# Antibody Fv design against a ubiquinol-cytochrome c reductase iron-sulfur subunit

The starting design is an antibody Fv that sits on a loop-rich face of the ubiquinol-cytochrome c reductase iron-sulfur subunit from Pseudomonadota. Every structure and binding outcome here comes from computer modeling, and none is measured.

Target: MNNKGVDKSKRQFLTTALTVVGAVGSGYLAIPFLAQMQPSVKAMAAGAPVEVDISKIETGQLIRIAWRGKPVWILNRTPEVLTTLKSLDNELRDPLSNESNQPPSSKNPGRSIKPEIFVAVGLCTHLGCSPTFRPEIAPNDLGEQWKGGFFCPCHGSWFDLAGRVYRGVPAPSNLEIPPYRYVTDTRIIVGESSEEKKA

Starting design: VH: QVQLQQSAAELARPGASVKMSCKASGYTFTGYRIHWVKQRPGQGLEWIGYIMPISGYTEYNQNFKDKTTLTADKSSSTAYMQLNSLTSEDSAVYYCARSYVTLLLEYWGQGTLVTVSA VL: DIVLTQSPASLAVSLGQRATISCRASESLLGSDYNYLNWFQQTPGQPPKLLIYGASKLKSGVPARFSGSGSGTDFSLNIHPMEEDDTAMYFCQQDYKTPLTFGGGTKLEIK

This is the structural model for those sequences.
């Protein structure tokens, strides 16, 4: 099984993944610790695609899943969010996602297959901190011009609700969009691109 | 009313340090950057850097990174700039200015004059 | 660093006539659909005052006799008709990349 998609924040995540899954000490520790793990469960948790029922995600709600040792966000965006995204391009570093990581199916203004469901890797592209979901308009700490987005508390990087990074913040690129596809209108699978369909 | 009120003029000797302030009012201090700009008499404008008060993150013009230190106090809505190891070339007016997520310097303080003389 | 070259360094214009100040950038200031070039006016003893942003957008409260044009690397500020209150220094400034940089300035006077 070849897992594609080398992690952009490799050093930070690979350290975590290596401590959980790594081969270090396998030569002498393999016997009792691996025997306690169920074969079908242990391999699947780290790298397998993840199927998600999105019908249970309310409008405006964000949920988190784990995929390849990384947090993945799934957000059901309101119509107001979609309208706001159209107005932001001149405030953004990479408004067309030309220098950011996403599948071809998500290279569009909403960075999604369908506009209402946003799927992203929840790691800041600066140094891999976890941004906070900040959907509120004009909160008392982000200023009256804030229109909803993600805020990274480590160094103050700002992202819109398509994960597009603002100019003049430390993060260099948009949030990563993982490969994903719809299985049905109400279910997606994270870890498989729509471009990977087989005949 | 957005207002940036800067501290009084400073007279200093070579080799000393000065710390000036920029007190913000009329807006949410933590939601905006504070920039600092130098202007020597009869000369152009040089951007020094900015601070993001919400996180304390700073970015400096390389020409000033060893000369200046930018800080902010969220509780008093005040940004500070310290100039170190003063020389006569540091004699200038220093402005603070505000920007949002873009880098547009829309609102400016009145300036703080620093005079360095033996 | 992006270098901004203003010309002329000094300009005298008769009342009621057109003043034109040029600014050339060492690299393109055009992102997506927006030019990251601003114009400031400064009178003696005062901070710079923003006139034009995004190359051509007039800041609220600035008289319509000020206008900006240009794209990419070549930009102009126009003042027409020239009035006495317009005697000042004028700076172009880019906010495309840090470090933010300013042009050398143009001294505008009544002829």
């Amino acid at each position: 099984m070849n897992n594609k998609g080398v992690d952009k924040s490799k050093r930070q995540f690979l350290t975590t993944a290596l401590t959980v899954v790594g081969a270090v000490g396998s030569g002498y520790l393999a016997i009792p610790f691996l025997a306690q793990m169920q074969p079908s469960v242990k391999a699947m948790a780290a790298g397998a695609p993840v199927e998600v029922d999105i019908s249970k995600i309310e409008t405006g709600q964000l949920i988190r899943i784990a995929w390849r040792g990384k947090p993945v966000w799934i957000l059901n965006r309101t119509p107001e969010v979609l309208t706001t995204l159209k107005s932001l391009d001149n405030e953004l570093r990479d408004p067309l996602s030309n220098e950011s990581n996403q599948p071809p199916s998500s290279k569009n203004p909403g960075r999604s297959i369908k506009p209402e469901i946003f799927v992203a890797v929840g790691l800041c592209t600066h140094l891999g901190c976890s941004p906070t979901f900040r959907p509120e308009i004009a909160p008392n700490d982000l200023g009256e011009q804030w229109k909803g987005g993600f805020f990274c508390p480590c160094h103050g990087s700002w992202f819109d609700l398509a994960g597009r990074v603002y100019r003049g913040v430390p993060a260099p690129s948009n949030l990563e969009i993982p490969p994903y596809r719809y299985v049905t209108d109400t279910r997606i699978i994270v870890g498989e691109s729509s471009e990977e369909k087989k005949a | 009313q957005v207002q940036l009120q800067q501290s009084a003029a400073e007279l200093a000797r070579p080799g000393a340090s000065v710390k000036m302030s920029c007190k913000a009012s009329g807006y949410t201090f933590t939601g905006y950057r504070i920039h600092w700009v130098k202007q020597r008499p009869g000369q152009g404008l040089e951007w020094i850097g900015y601070i993001m008060p919400i996180s304390g993150y700073t970015e400096y013009n390389q020409n000033f990174k060893d000369k200046t230190t930018l800080t902010a106090d969220k509780s008093s809505s005040t940004a500070y700039m310290q100039l170190n190891s003063l020389t006569s070339e540091d004699s200038a007016v220093y402005y603070c200015a505000r920007s949002y997520v873009t880098l547009l310097l829309e609102y400016w303080g009145q300036g703080t004059l620093v005079t360095v003389s033996a | 660093d992006i270098v901004l070259t203003q010309s002329p360094a000094s300009l005298a214009v008769s009342l009621g006539q057109r003043a034109t100040i040029s600014c050339r950038a060492s690299e393109s200031l055009l992102g997506s659909d927006y030019n990251y070039l601003n114009w400031f006016q400064q009178t003696p003893g005062q901070p710079p005052k923003l006139l034009i942003y995004g190359a051509s957008k007039l800041k609220s409260g600035v008289p319509a006799r000020f206008s900006g044009s240009g794209s990419g690397t070549d930009f102009s500020l126009n003042i027409h008709p020239m009035e006495e209150d317009d005697t000042a220094m004028y700076f172009c400034q880019q906010d495309y990349k840090t470090p933010l940089t300013f042009g050398g300035g143009t001294k505008l006077e009544i002829k």

Numbering is sequential along each chain. Binder residues are labeled heavy or light, and unlabeled residues belong to the target.

CDR-H1 lies along the Asp141–Gln145 loop and reaches across to Gly168. CDR-H2 covers Phe151, His155 and Pro170, while CDR-H3 meets Glu91, Gln145, Trp158 and Tyr166. The light chain holds Asn90 and Arg167. Each mutant is built on the incumbent, the best design so far, and compared with it.

## 1. Heavy I54G, light Y36F

Heavy I54G with light Y36F is predicted to be strongly unfavorable for binding. In the incumbent, heavy Ile54 rests against Asp141 and Phe151, and light Tyr36 hydrogen-bonds to the Asn90 backbone. Glycine removes the first side chain, and phenylalanine lacks the hydroxyl of the second. Either loss could matter, but the mutant cannot be placed reliably on the target.

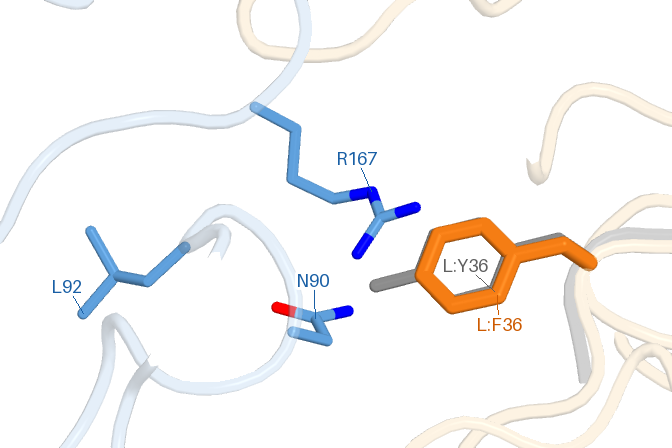
Light Y36F overlaid on the earlier pose near Asn90, Leu92 and Arg167, with the old side chain gray, the new one orange and target residues blue. Here and below, any dashes link polar atoms that lie close in one sampled model; some don't hold up in repeat predictions, and the text doesn't count them.

## 2. Heavy T28S, light G31L

Predicted affinity following heavy T28S and light G31L turns out much higher. In CDR-H1, heavy Ser28 trades threonine's contact with Asp141 and Gly143 for a hydrogen bond to the Asn140 backbone. In CDR-L1, light Leu31 reaches Pro95, where glycine made no stable contact. Leucine against a proline ring plausibly buries new nonpolar surface, though the credit cannot be divided. Both mutations carry forward.

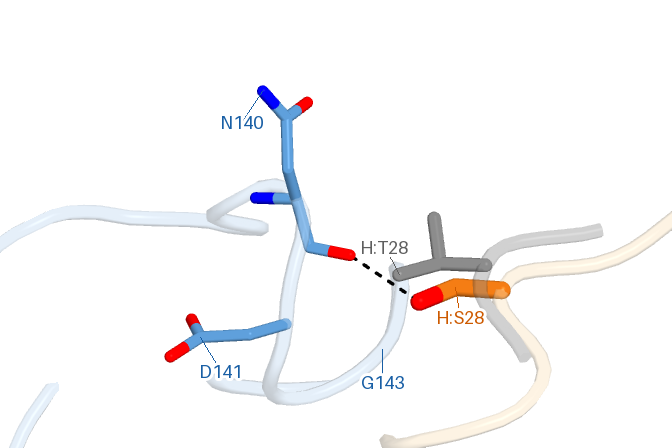
Heavy T28S beside Asn140, Asp141 and Gly143.

## 3. Heavy R33K, Y50I, I54V, Y57R

The computed effect of heavy R33K, Y50I, I54V and Y57R on binding is a large reduction. No dependable complex emerges. Heavy Arg33 had bonded to the Gly168 backbone, with heavy Tyr50 close by, while heavy Ile54 met Phe151 and heavy Tyr57 met Pro170. Losing two aromatic rings and shortening the isoleucine may leave CDR-H2 a poor match for this surface.

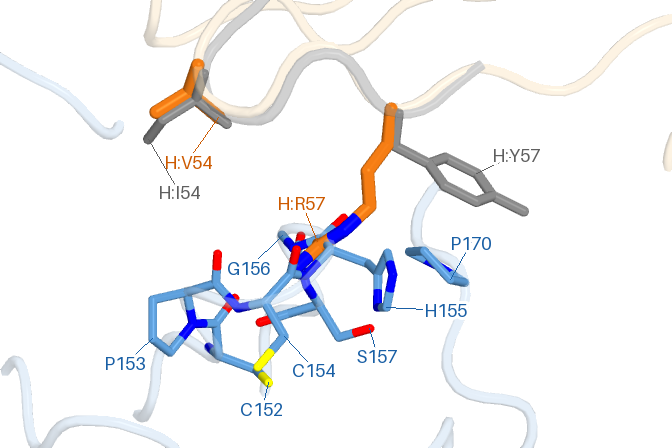
Heavy I54V and Y57R overlaid on the earlier pose near Cys152–Ser157 and Pro170.

## 4. Heavy L103W, light S32R, Y34F, Y96R

Heavy L103W with light S32R, Y34F and Y96R is unfavorable for binding in the model. Light Arg32 replaces a hydrogen bond to Asp89 with a salt bridge, heavy Trp103 extends from Gly168 to Arg167, and light Phe34 stays against Asn90. Light Arg96, however, loses the backbone hydrogen bond to Arg167 and only grazes it. Placing a positive charge beside that arginine may outweigh the gains.

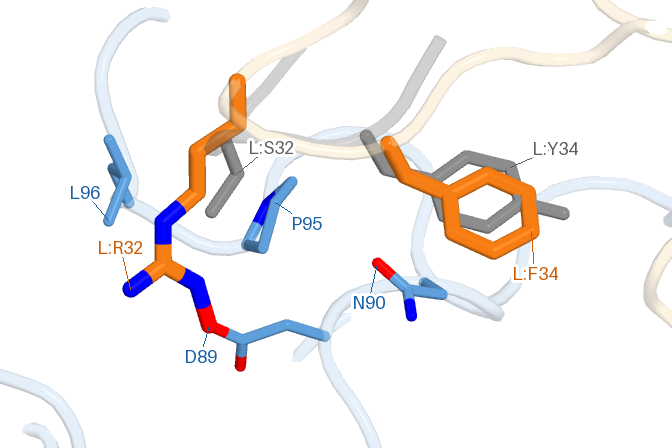
Light S32R and Y34F with Asp89, Asn90, Pro95 and Leu96.

## 5. Heavy S55R, light Y34W, D95E, Y96F

Modeled affinity following heavy S55R and light Y34W, D95E and Y96F turns out far lower. Heavy Ser55 had hydrogen-bonded to the His155 backbone, light Tyr34 lay against Asn90, and the backbones of light Asp95 and Tyr96 bonded to Arg167. Arginine or tryptophan could crowd these sites, but the mutant's position is too uncertain to tell.

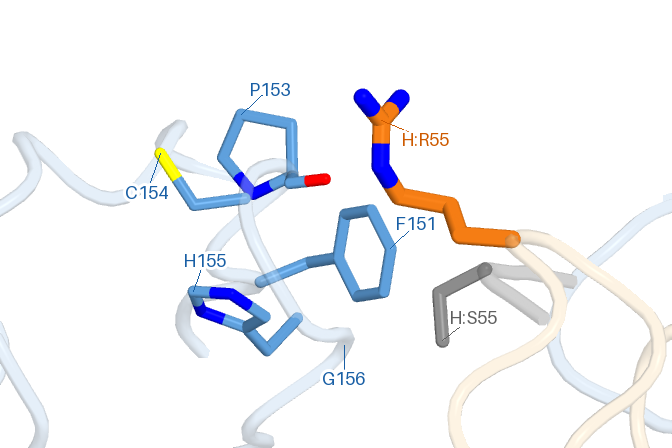
Heavy S55R overlaid on the earlier pose near Phe151, Pro153, Cys154, His155 and Gly156.

## 6. Heavy R33H

The predicted effect of heavy R33H, judged against the incumbent, is an improvement. Histidine keeps the hydrogen bond to the Gly168 backbone, and heavy Val101 gains contact with the same glycine. A compact, largely uncharged ring probably suits the neighborhood of Arg167 better than a long, positive side chain. This mutant becomes the incumbent.

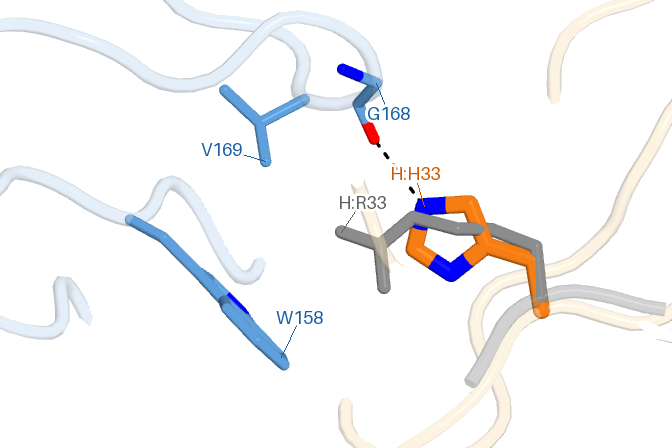
Heavy R33H with Trp158, Gly168 and Val169.

## 7. Heavy S28Y, light Y96M

Heavy S28Y with light Y96M is expected to be roughly neutral for binding. Heavy Tyr28 lies against Asn140 and hydrogen-bonds to it, where serine bonded to its backbone. Light Met96 retains the bond to Arg167, which uses the binder's backbone and so needs no tyrosine ring. Light Tyr36 loses its own bond to Arg167. Neither mutation is kept.

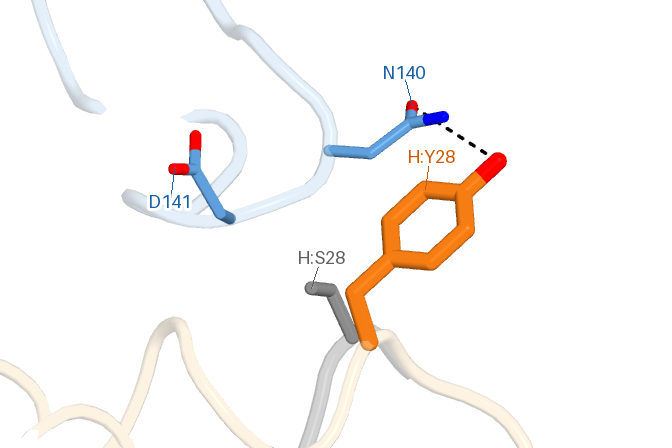
Heavy S28Y beside Asn140 and Asp141.

## 8. Heavy Y57F, Y100K, light Y36K, D95S

Computed affinity following heavy Y57F and Y100K with light Y36K and D95S turns out lower. Heavy Phe57 and light Ser95 preserve the earlier contacts. Heavy Lys100 still meets Gln145 but gives up Trp158 and the hydrogen bonds to the Leu142 and Trp146 backbones. Light Lys36 holds Asn90, yet replaces a hydrogen bond to Arg167 with a nearby like charge. That repulsion is a plausible cost, although it is not tested alone.

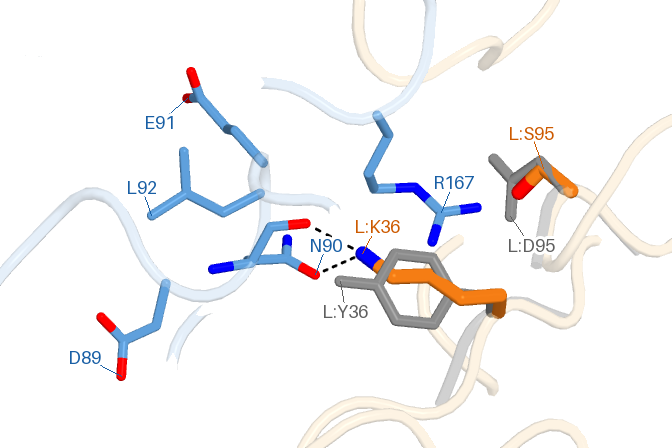
Light Y36K and D95S with Asp89–Leu92 and Arg167.

## 9. Heavy S28T, H33R, I54G, T102P

The modeled effect of heavy S28T, H33R, I54G and T102P is a steep reduction in binding. The first two undo accepted mutations at the Asn140 and Gly168 contacts. Glycine removes the side chain facing Phe151, and proline constrains CDR-H3 where heavy Thr102 met Glu91. With no trustworthy placement of the mutant, the cause remains open.

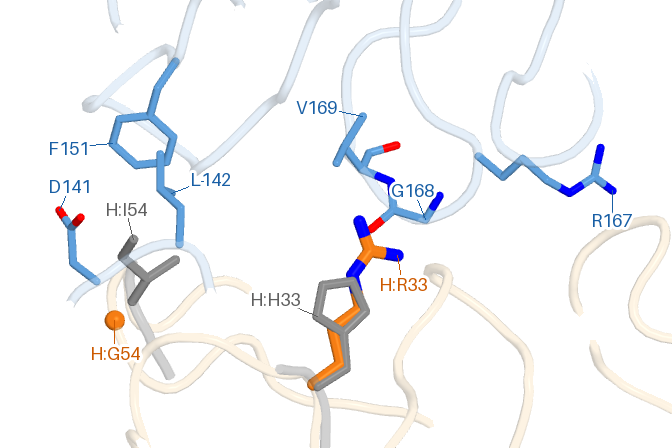
Heavy I54G and H33R overlaid on the earlier pose near Asp141, Leu142, Phe151 and Arg167–Val169.

## 10. Heavy Y32N, I54T, Y57D, light S32N

Heavy Y32N, I54T and Y57D with light S32N are predicted to be highly unfavorable for binding. The way this mutant docks is unresolved. Small polar residues replace heavy Tyr32 at Gly143 and Glu144, heavy Ile54 at Phe151, and heavy Tyr57 at His155 and Pro170, probably sacrificing nonpolar contact. Light Ser32 had only brushed the target.

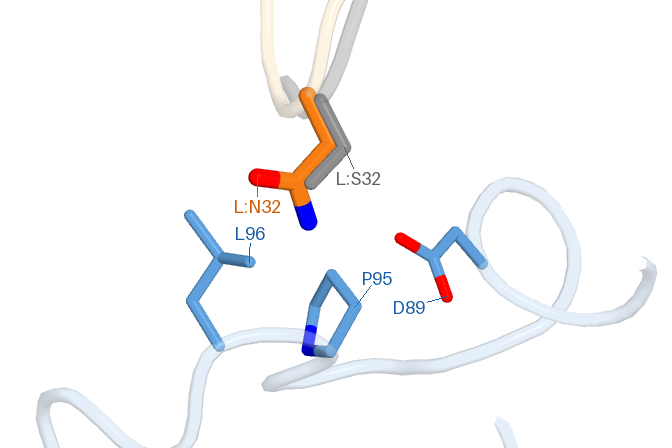
Light S32N overlaid on the earlier pose near Asp89, Pro95 and Leu96.

## 11. Light S32T

Predicted affinity following light S32T turns out essentially unchanged. Threonine, with its extra methyl group, settles against Pro95 and Leu96, which serine only skimmed. Heavy Val101 meanwhile loses contact with Gly168. The added contact brings no clear net benefit, and the incumbent stays.

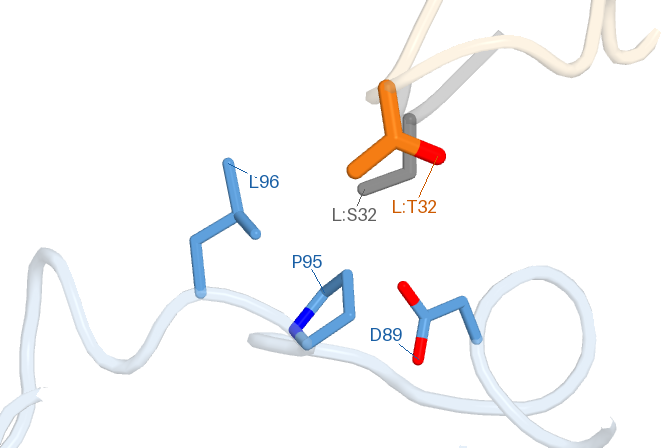
Light S32T with Asp89, Pro95 and Leu96.

## 12. Heavy M52I, Y100P, light S32T, D95S

The computed effect of heavy M52I and Y100P with light S32T and D95S is an improvement in binding. Heavy Ile52 meets Pro170, where methionine touched Gly156 and Val169. Heavy Pro100 keeps Gln145 but loses tyrosine's hydrogen bonds and its contact with Trp158. Light Thr32 lies against Leu96, and light Ser95 loses the backbone bond to Arg167. Nearby, heavy Tyr32 shifts to Gln145 and heavy Val101 gains Val169.

The contacts alone do not explain the gain. Proline may stiffen CDR-H3 in a useful shape, or isoleucine may fit better, but neither is tested alone. All four mutations carry forward.

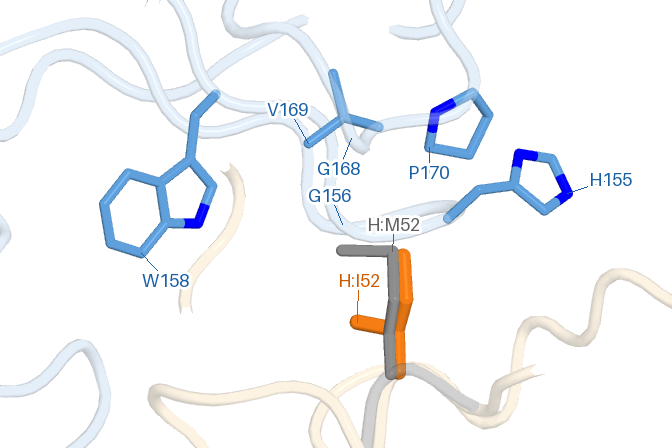
Heavy M52I with His155, Gly156, Trp158 and Gly168–Pro170.

## 13. Heavy S28G, Y32T, P100Y, V101I

Heavy S28G, Y32T, P100Y and V101I are expected to be unfavorable for binding. Heavy Gly28 and Thr32 make no lasting contact, giving up Asn140 and Gln145 respectively, and heavy Ile52 loses Pro170. Heavy Tyr100 adds a hydrogen bond to Glu144, while heavy Ile101 keeps valine's contacts and lies closer against Gly168. These CDR-H3 additions apparently fail to offset the losses, which fall mainly in CDR-H1.

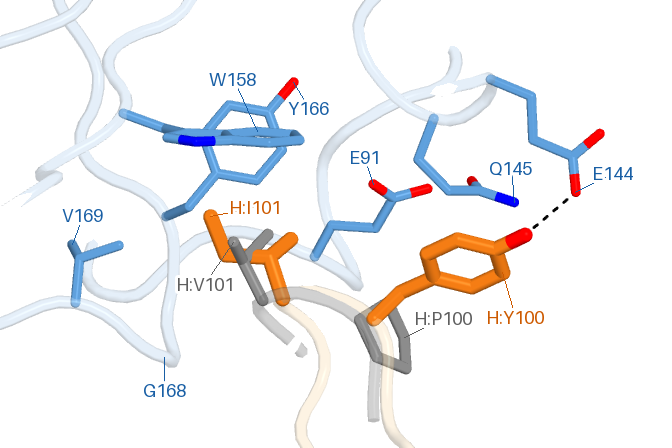
Heavy V101I and P100Y with Glu91, Glu144, Gln145, Trp158, Tyr166, Gly168 and Val169.

## 14. Heavy T30P, Y50S, I54V, P100G

Modeled affinity following heavy T30P, Y50S, I54V and P100G turns out much lower. Heavy Pro30 loses threonine's hydrogen bond to the Asp141 backbone, and heavy Val54 keeps Phe151 but loses Asp141. Heavy Tyr50 and His33 had bonded to the Gly168 backbone, and those bonds disappear. Heavy Gly100 scarcely reaches Gln145, though heavy Val101 gains a bond to it. Loosening both the Asp141 and Gly168 anchors probably contributes to the drop.

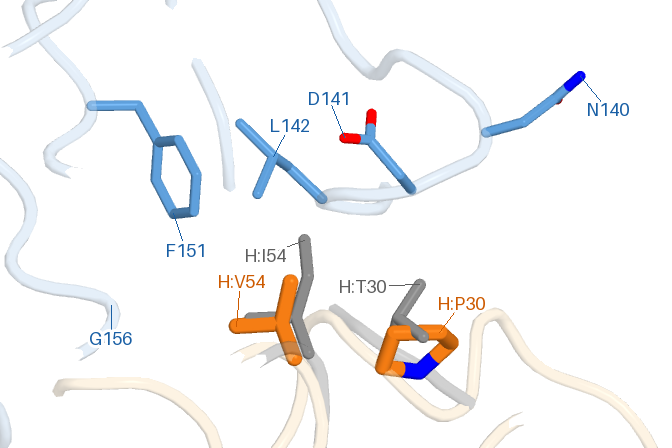
Heavy I54V and T30P with Asn140, Asp141, Leu142, Phe151 and Gly156.

## 15. Heavy S28L, G31R, L103R, light L31F

The predicted effect of heavy S28L, G31R and L103R with light L31F is a large reduction in binding. Modeling finds no convincing complex. Leucine lacks the hydroxyl that heavy Ser28 can offer Asn140. Arginine may crowd the backbone pairing of heavy Gly31 with Asp141, and it adds positive charge near Arg167 where heavy Leu103 met Gly168. Phenylalanine enlarges the light-chain residue facing Pro95.

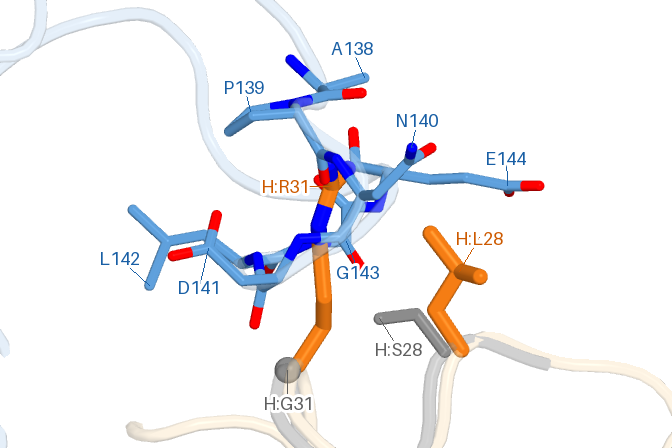
Heavy G31R and S28L overlaid on the earlier pose along Ala138–Glu144.

## The final design and what the target favors

The best design is mutant 12, which is predicted to bind far better than the start and has a confidently modeled interface. It carries heavy T28S, R33H, M52I and Y100P, and light G31L, S32T and D95S.

Final design: VH: QVQLQQSAAELARPGASVKMSCKASGYSFTGYHIHWVKQRPGQGLEWIGYIIPISGYTEYNQNFKDKTTLTADKSSSTAYMQLNSLTSEDSAVYYCARSPVTLLLEYWGQGTLVTVSA VL: DIVLTQSPASLAVSLGQRATISCRASESLLLTDYNYLNWFQQTPGQPPKLLIYGASKLKSGVPARFSGSGSGTDFSLNIHPMEEDDTAMYFCQQSYKTPLTFGGGTKLEIK

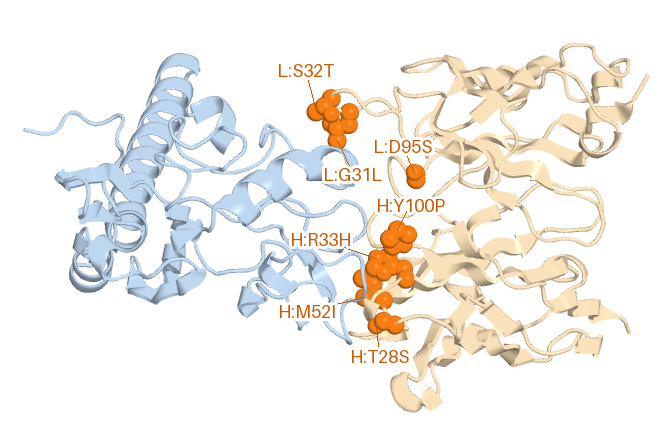
The whole final complex, with the target pale blue, the binder pale orange and side chains that differ from the start as orange spheres.

The predictions favor a binder that hydrogen-bonds to the target's exposed loop backbone. Small residues suit the Asn140–Asp141 stretch: heavy Ser28, Thr30 and Gly31. Gly168 is held by heavy His33, Tyr50 and the backbone of heavy Val101, and His155 by heavy Ser55. Histidine at heavy 33 is the only gain traced to a single mutation.

Around those bonds, the models favor nonpolar and aromatic cover. Heavy Ile54 meets Phe151, heavy Ile52 and Tyr57 meet Pro170, and heavy Val101 meets Trp158, Tyr166 and Val169. Heavy Tyr32 and Pro100 lie against Gln145. Light Leu31 covers Pro95, and light Tyr36 bridges Asn90 and Arg167. Light 32 accepts serine or threonine, and light 96 appears to tolerate methionine.

The predictions argue against positive charge near Arg167, shrinking heavy Ile54, and replacing the contacting heavy-chain tyrosines at 32, 50 and 57 with small or charged residues. These warnings rest mostly on mutants with several changes, so each position's share remains an inference.